Interviewer: An arginine near the end of the target, a pseudomonadotal excinuclease ABC subunit C, faces a row of acidic side chains on an 85-residue minibinder.

The target sequence is MWYVYFLKLSSGDIYVGSTNDLKRRFSLHRAGQVLSTKARLPVELKSYVAVETKEHARELEIYFKSGSGKAVALKRLVRTSKPAE

The starting binder is SFEEVLEYYDDMLELSEDLAKKIGINIKNIYQEAGPYSFVFEPKKEILYMARLDPELILDPEKFKEKAVPYTKKELIELVKKENQ

Predicted structure:
């Protein structure tokens, strides 16, 4: 099982990644051991989409990193928190 | 409210269908958070699993499903009707 996951970074940006071991990969991000995210800790796992193969996860990752795919993810997968007040 | 839960259900189902159509990928699970709750949706079974947001459970989809409350669309529709009485 492969996961395409979405992290909210301390900057407010959304990071898209993929893995076959979600727990291990998220632990690496939180520990500051992933170069692409270590400067923007803490990170929060907001959502993921699970697929069967590495190839499908790669295709999804490419899609969600595109302009149209990112807009879909921000609207439908990573919803902004509603103001409490 | 269960009306909001039904909206998340429909949205995740539509997303899974759109991704299958656009990029030919079958989605196995979608995880999404919604305020104090979190959802895992299984498109093939058409079941939404709901639990309180727990960072440890979101990393293990199978354990999440064991502890979450499962809903079919029919069950959610019935709950919305009771809610509106």
């Amino acid at each position: 099982m492969w996961y395409v996951y979405f992290l909210k970074l301390s900057s407010g940006d959304i990071y898209v990644g993929s893995t076959n071991d979600l727990k291990r990969r998220f632990s690496l991000h939180r520990a500051g051991q992933v170069l692409s995210t270590k400067a923007r800790l803490p990170v929060e796992l907001k959502s993921y989409v699970a697929v069967e193969t590495k190839e499908h996860a790669r295709e999804l990752e490419i899609y969600f990193k595109s302009g149209s795919g990112k807009a879909v993810a921000l609207k439908r997968l990573v919803r902004t928190s509603k103001p409490a007040e | 409210s269960f009306e909001e839960v039904l909206e998340y259900y429909d949205d995740m189902l539509e997303l899974s269908e759109d991704l299958a159509k656009k990029i030919g990928i079958n989605i196995k699970n979608i995880y999404q958070e919604a305020g104090p709750y979190s959802f895992v949706f299984e498109p093939k079974k058409e079941i939404l699993y709901m639990a309180r947001l727990d960072p440890e459970l979101i990393l293990d989809p199978e354990k999440f499903k064991e502890k979450a409350v499962p809903y079919t669309k029919k069950e959610l529709i019935e709950l919305v009707k009771k809610e509106n009485q």

How do they meet?

Designer: Every structure and outcome here is a computed prediction, and none comes from an experiment. That arginine is target R76, which forms salt bridges with D11, E14 and D18 on the binder's first helix. The helix continues across target L77, L60 and Y63. A binder strand, including positions 28 to 33, pairs with the target strand at Y48 and A50, while binder I58 and L59 reach target L45 and F26 from a loop. Each trial is compared with the reference, the best design so far.

Interviewer: What do the binder replacements Y31Q and E33S do?

Designer: The design ranks higher and becomes the reference. On the strand, Q31 keeps the backbone hydrogen bond to target Y48. S33 gives up a salt bridge with target K46 but removes a negative charge near target E44. Relief of that repulsion may help, though neither replacement is tested alone.

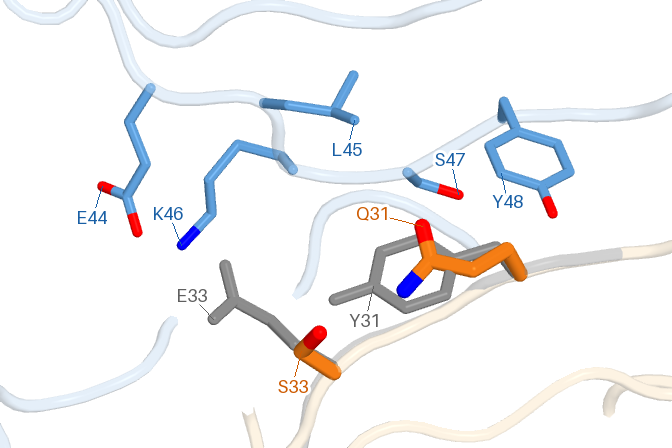
Y31Q and E33S beside target E44 to Y48, with old side chains gray, new ones orange and target residues blue. In every panel, a dashed line is a polar contact in that particular model; the text goes by what most predictions agree on, which may be fewer bonds.

Interviewer: And E14W with N29D?

Designer: That ranks far lower, so the reference stays. Binder E14 has a salt bridge to target R76, and N29 pairs with target A50. The variant cannot be placed reliably, so its contacts are unknown. Tryptophan cannot supply the charge pairing, which is one possible cause.

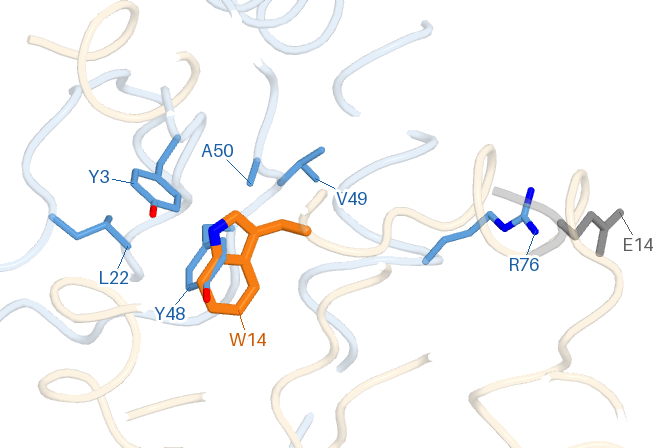
E14W laid onto the earlier design's pose, with target residues including R76 and A50.

Interviewer: What about L15D and S33D?

Designer: They rank far lower too. In the helix, D15 gains a salt bridge to target R76 but loses leucine's contact with target L77, while D33 bonds to the backbone of target K46. The binder shifts, and its D18 loses the bridge to R76. A charge probably suits this partly nonpolar spot poorly.

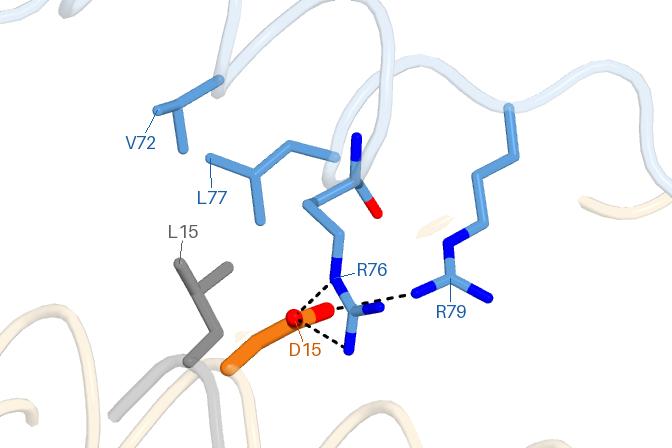
L15D among target V72, R76, L77 and R79.

Interviewer: How do Y8Q and I58Y fare?

Designer: Lower than the reference. Binder Y8 lies against target R79, which glutamine only grazes, and binder Q32 loses its hydrogen bond to that arginine. Loop position 58 meets target L45 either way. Aromatic rings sit well against arginine, so losing this one may be the cost.

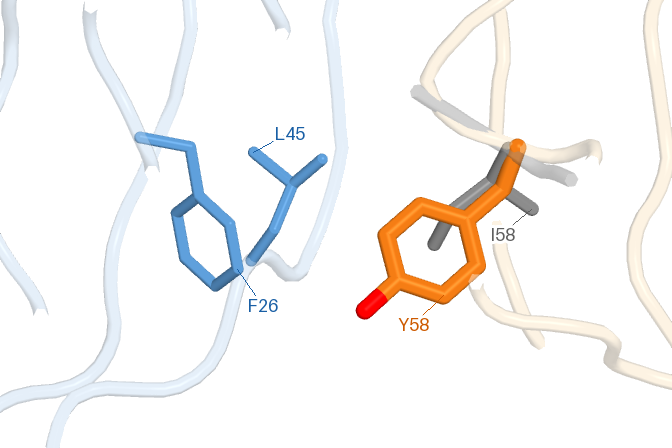
I58Y near target F26 and L45.

Interviewer: What happens with Q32V and I58G?

Designer: The pair ranks lower. Valine keeps the strand's contact with target L77 but cannot make glutamine's hydrogen bonds to target R79 and the R76 backbone. Glycine trades contact with target L45 for a backbone hydrogen bond to target Y48. Either loss could matter.

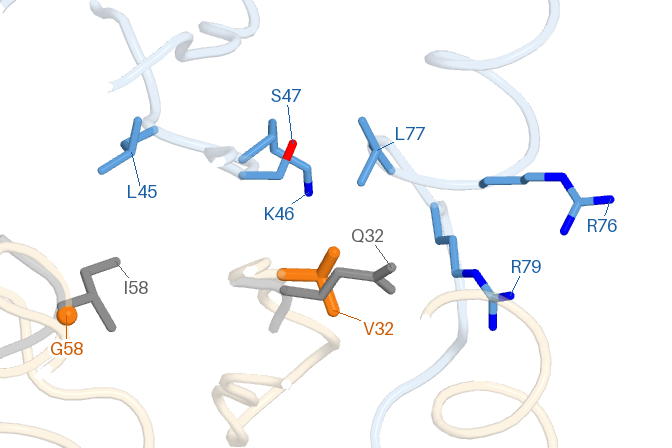
Q32V and I58G with target L45, R76, L77 and R79.

Interviewer: And N29Y with L59W?

Designer: The ranking is about level, and neither is kept. Y29 retains the pairing with target A50 and reaches target M1. In the loop, W59 adds target L22 and L45 to K23 and F26. Binder D18 and Q32 lose polar links to the target arginines, perhaps offsetting the extra surface.

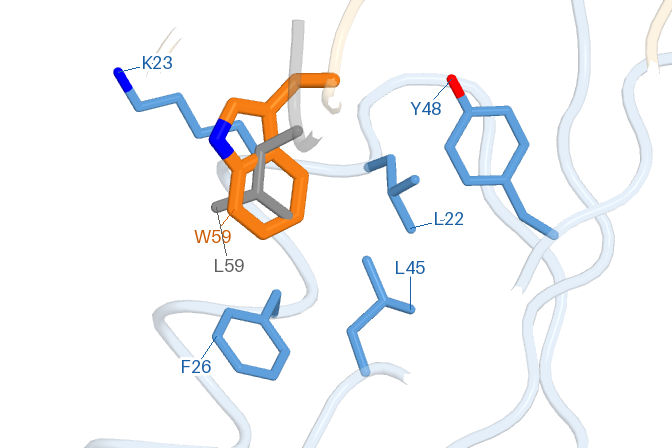
L59W beside target L22, K23, F26 and L45.

Interviewer: What of L15F and Q31Y?

Designer: This variant ranks lower. F15 extends to target F64 and V72, and Y31 covers target K46 to Y48. Meanwhile binder L19 loses contact with F64, and E14 no longer rests against target R76. The ring at 15 may displace its helix neighbours, but its effect is not isolated.

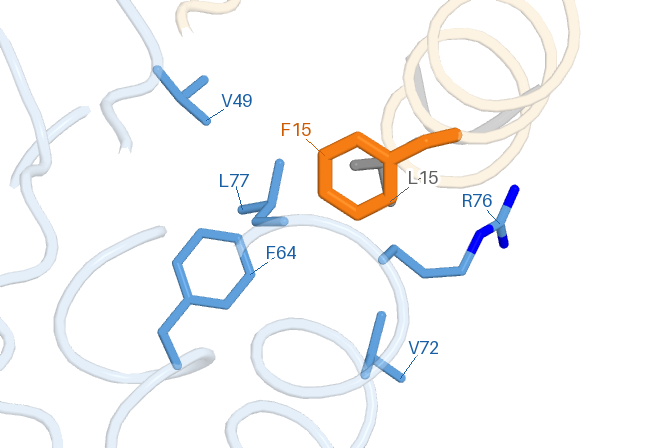
L15F among target V49, F64, V72, R76 and L77.

Interviewer: How about L15I and I23L?

Designer: There is little change in rank, and the reference stands. Helix position 15 still touches target R76 and L77, and 23 still touches target Y63. These isomers preserve size and nonpolar character, which probably explains the tolerance.

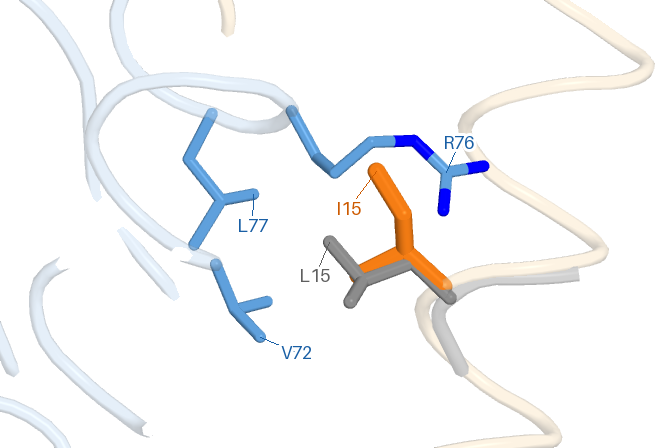
L15I beside target V72, R76 and L77.

Interviewer: Where do Y8E and S33W land?

Designer: Far lower. E8 exchanges the ring's contact with target R79 for a salt bridge, while W33 spreads over target L45 to S47. Binder Q32 loses its bond to R79, and E14 its packing against target R76. The new contacts look reasonable and don't explain so large a fall.

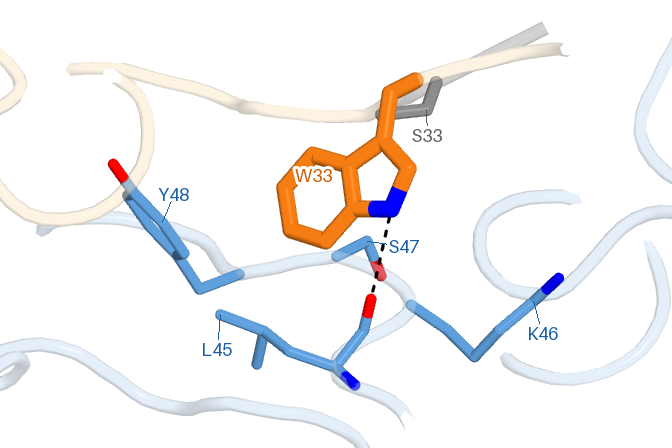
S33W alongside target L45 to Y48.

Interviewer: What about N29Y with Q31F?

Designer: Together they rank higher, and both enter the reference. Y29 adds target M1, and F31 lies across target L45 to Y48, with both backbone pairings intact. Binder S33 now hydrogen-bonds to the backbone of target K46. Aromatic residues suit strands and may shelter the pairing from water. N29Y also appears in a level trial, which hints at F31 without isolating it.

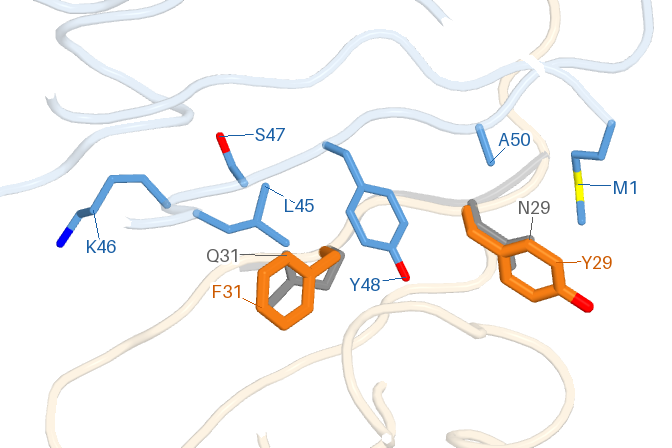
Q31F and N29Y with target M1, L45 to Y48 and A50.

Interviewer: And L19I with I23H?

Designer: This ranks higher, so both are carried forward. I19 touches target L60 and Y63, as leucine does. At the helix end, I23 only brushes target E59 and L60, whereas histidine hydrogen-bonds to E59 and leans on Y63. A polar ring plausibly suits this boundary between acidic and aromatic surface. Binder D11 and I30 also gain packing, against target R76 and V49 respectively.

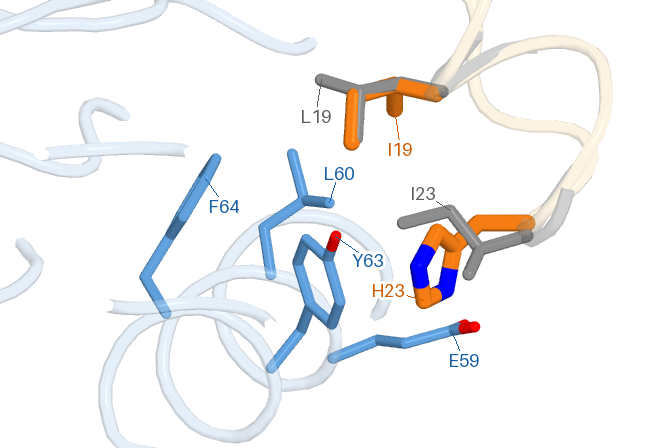
L19I and I23H facing target E59, L60, Y63 and F64.

Interviewer: What comes of I25S and S33F?

Designer: A far lower rank. In the loop, S25 still touches target H56 and L60 and hydrogen-bonds to E59, but offers much less nonpolar surface than isoleucine. F33 rests on target K46 without serine's hydrogen bonds to its backbone. Poorer burial and shorter strand pairing could both contribute.

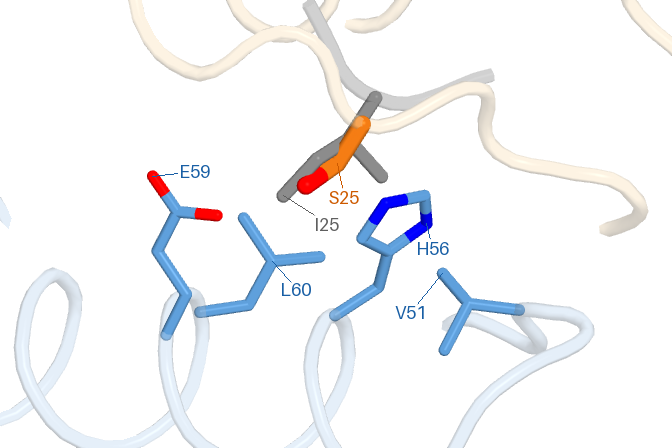
I25S among target V51, H56, E59 and L60.

Interviewer: How do E7D and F31A compare?

Designer: They rank about the same and are not adopted. On the helix, D7 keeps the salt bridge to target R79 and adds a backbone hydrogen bond. A31 loses the ring's reach over target L45 to S47 but stays paired with Y48. The ring may be dispensable here, unless D7 compensates.

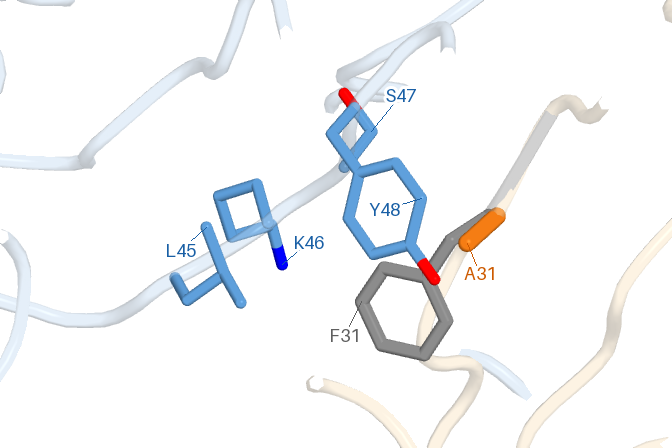
F31A beside target L45 to Y48.

Interviewer: And I19E with Y29P?

Designer: The design ranks far lower. E19 still meets target L60 and Y63, putting a charge against largely nonpolar surface. P29 retains a backbone bond to target A50 but loses M1, and proline generally fits strands badly. Binder I27 also loses target V49. Either replacement could be responsible.

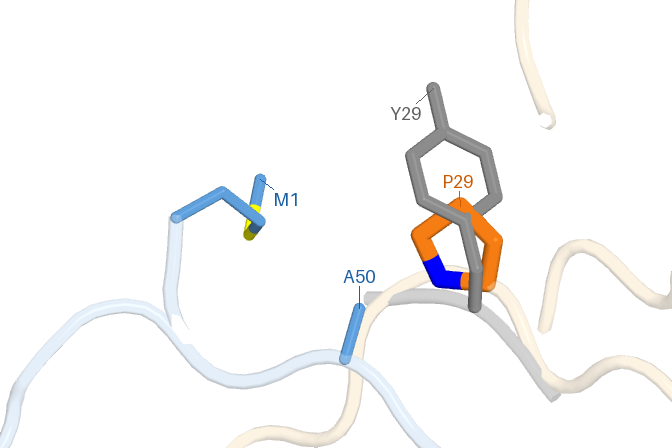
Y29P next to target M1 and A50.

Interviewer: What do F31M and S33W give?

Designer: Roughly a tie, leaving the reference in place. M31 preserves most of the ring's contacts. W33 trades serine's bonds to target K46 for contact with E44 and K46 and a bond to the L45 backbone. Since tryptophan is tolerated here, suspicion in the earlier trials with bulky residues at 33 shifts toward Y8E and I25S, although the contexts differ.

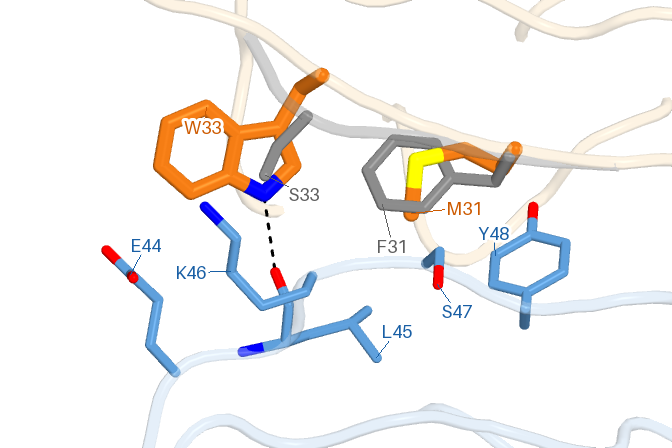
F31M and S33W along target E44 to Y48.

Interviewer: How about L15W and I19S?

Designer: That combination ranks far lower. W15 reaches beyond target L77 to V49, L60 and F64, while S19 loses target Y63 and scarcely reaches L60. Binder I27 loses its contact with V49. Bulk at one helix position apparently fails to make up for a small polar residue a turn away, and may itself crowd the site.

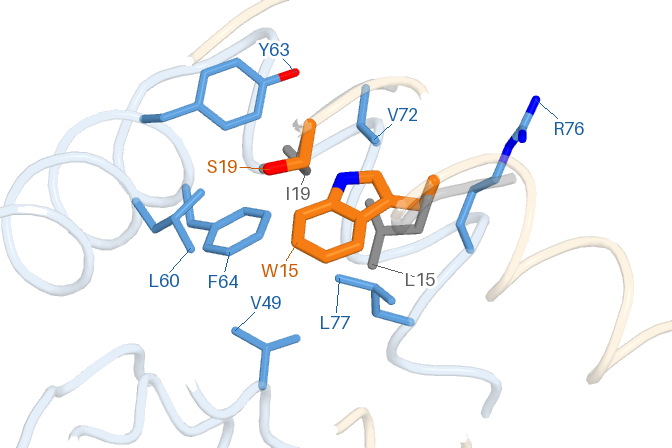
L15W and I19S with target V49, L60, Y63, F64 and L77.

Interviewer: What about H23F and I25V?

Designer: The rank hardly moves, so the reference holds. F23 gives up the hydrogen bond to target E59 but touches L60 as well as Y63. V25 keeps target H56 and swaps E59 and L60 for V51. Nonpolar coverage seems to be redistributed, and binder K22 gains a hydrogen bond to Y63.

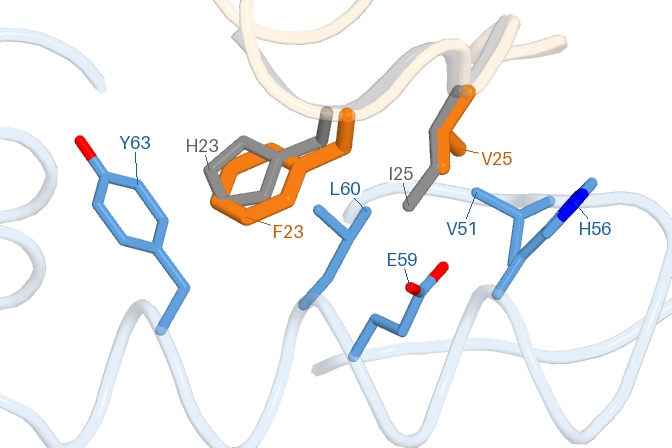
I25V and H23F near target V51, H56, E59, L60 and Y63.

Interviewer: And F31M with D60E?

Designer: They rank about level, and neither is retained. M31 loses target K46 but stays paired with Y48. In the loop, the longer E60 forms a salt bridge with target K23, which aspartate hardly reaches. Binder K28 loses its bridge to target E52, possibly cancelling the gain.

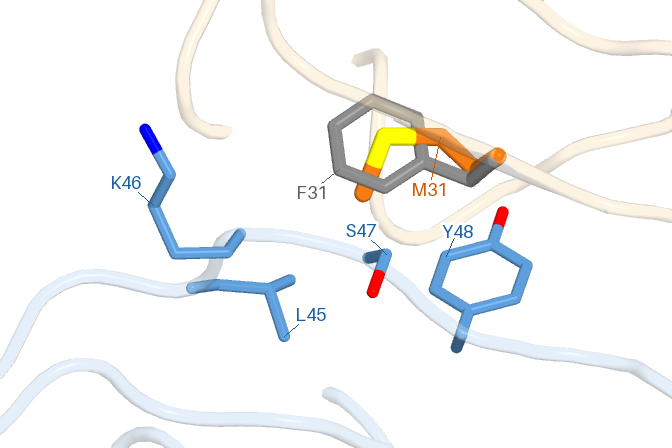
F31M against target L45 to Y48.

Interviewer: Which design is best overall?

Designer: The one carrying L19I, I23H, N29Y, Y31F and E33S. It ranks far higher than the start, and its interface is predicted with confidence.

Its sequence is SFEEVLEYYDDMLELSEDIAKKHGINIKYIFQSAGPYSFVFEPKKEILYMARLDPELILDPEKFKEKAVPYTKKELIELVKKENQ

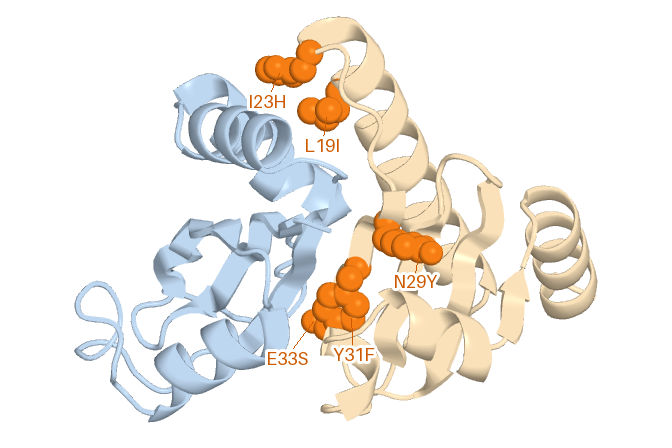
The final complex, with the target pale blue, the binder pale orange and side chains that differ from the start as orange spheres.

Interviewer: So what does this target want from a binder?

Designer: The predictions favor a strand paired with target K46, Y48 and A50, flanked by a helix with both acidic and nonpolar contacts. Because the replacements come in pairs, preferences at single positions are inferences.

On the binder strand, the favored combination is Y29, F31, Q32 and S33. Position 31 also accepts methionine or alanine with its backbone pairing preserved, and 33 can accept tryptophan. On the helix, the best design presents acids at 7, 11 and 14 to target R76 and R79, with Y8 against R79. Medium aliphatic side chains suit binder 15, 19 and 25, covering target L77, L60, Y63 and H56, while histidine or phenylalanine fits at 23. Nonpolar residues at binder 58 and 59 cover target L45 and F26.

The predictions disfavor designs that put charges or small polar residues at 15, 19 or 25, large rings at 15, proline in the strand or an acid at 33, and those that give up Y8 or E14. An added salt bridge or a larger side chain does not by itself mean better predicted binding.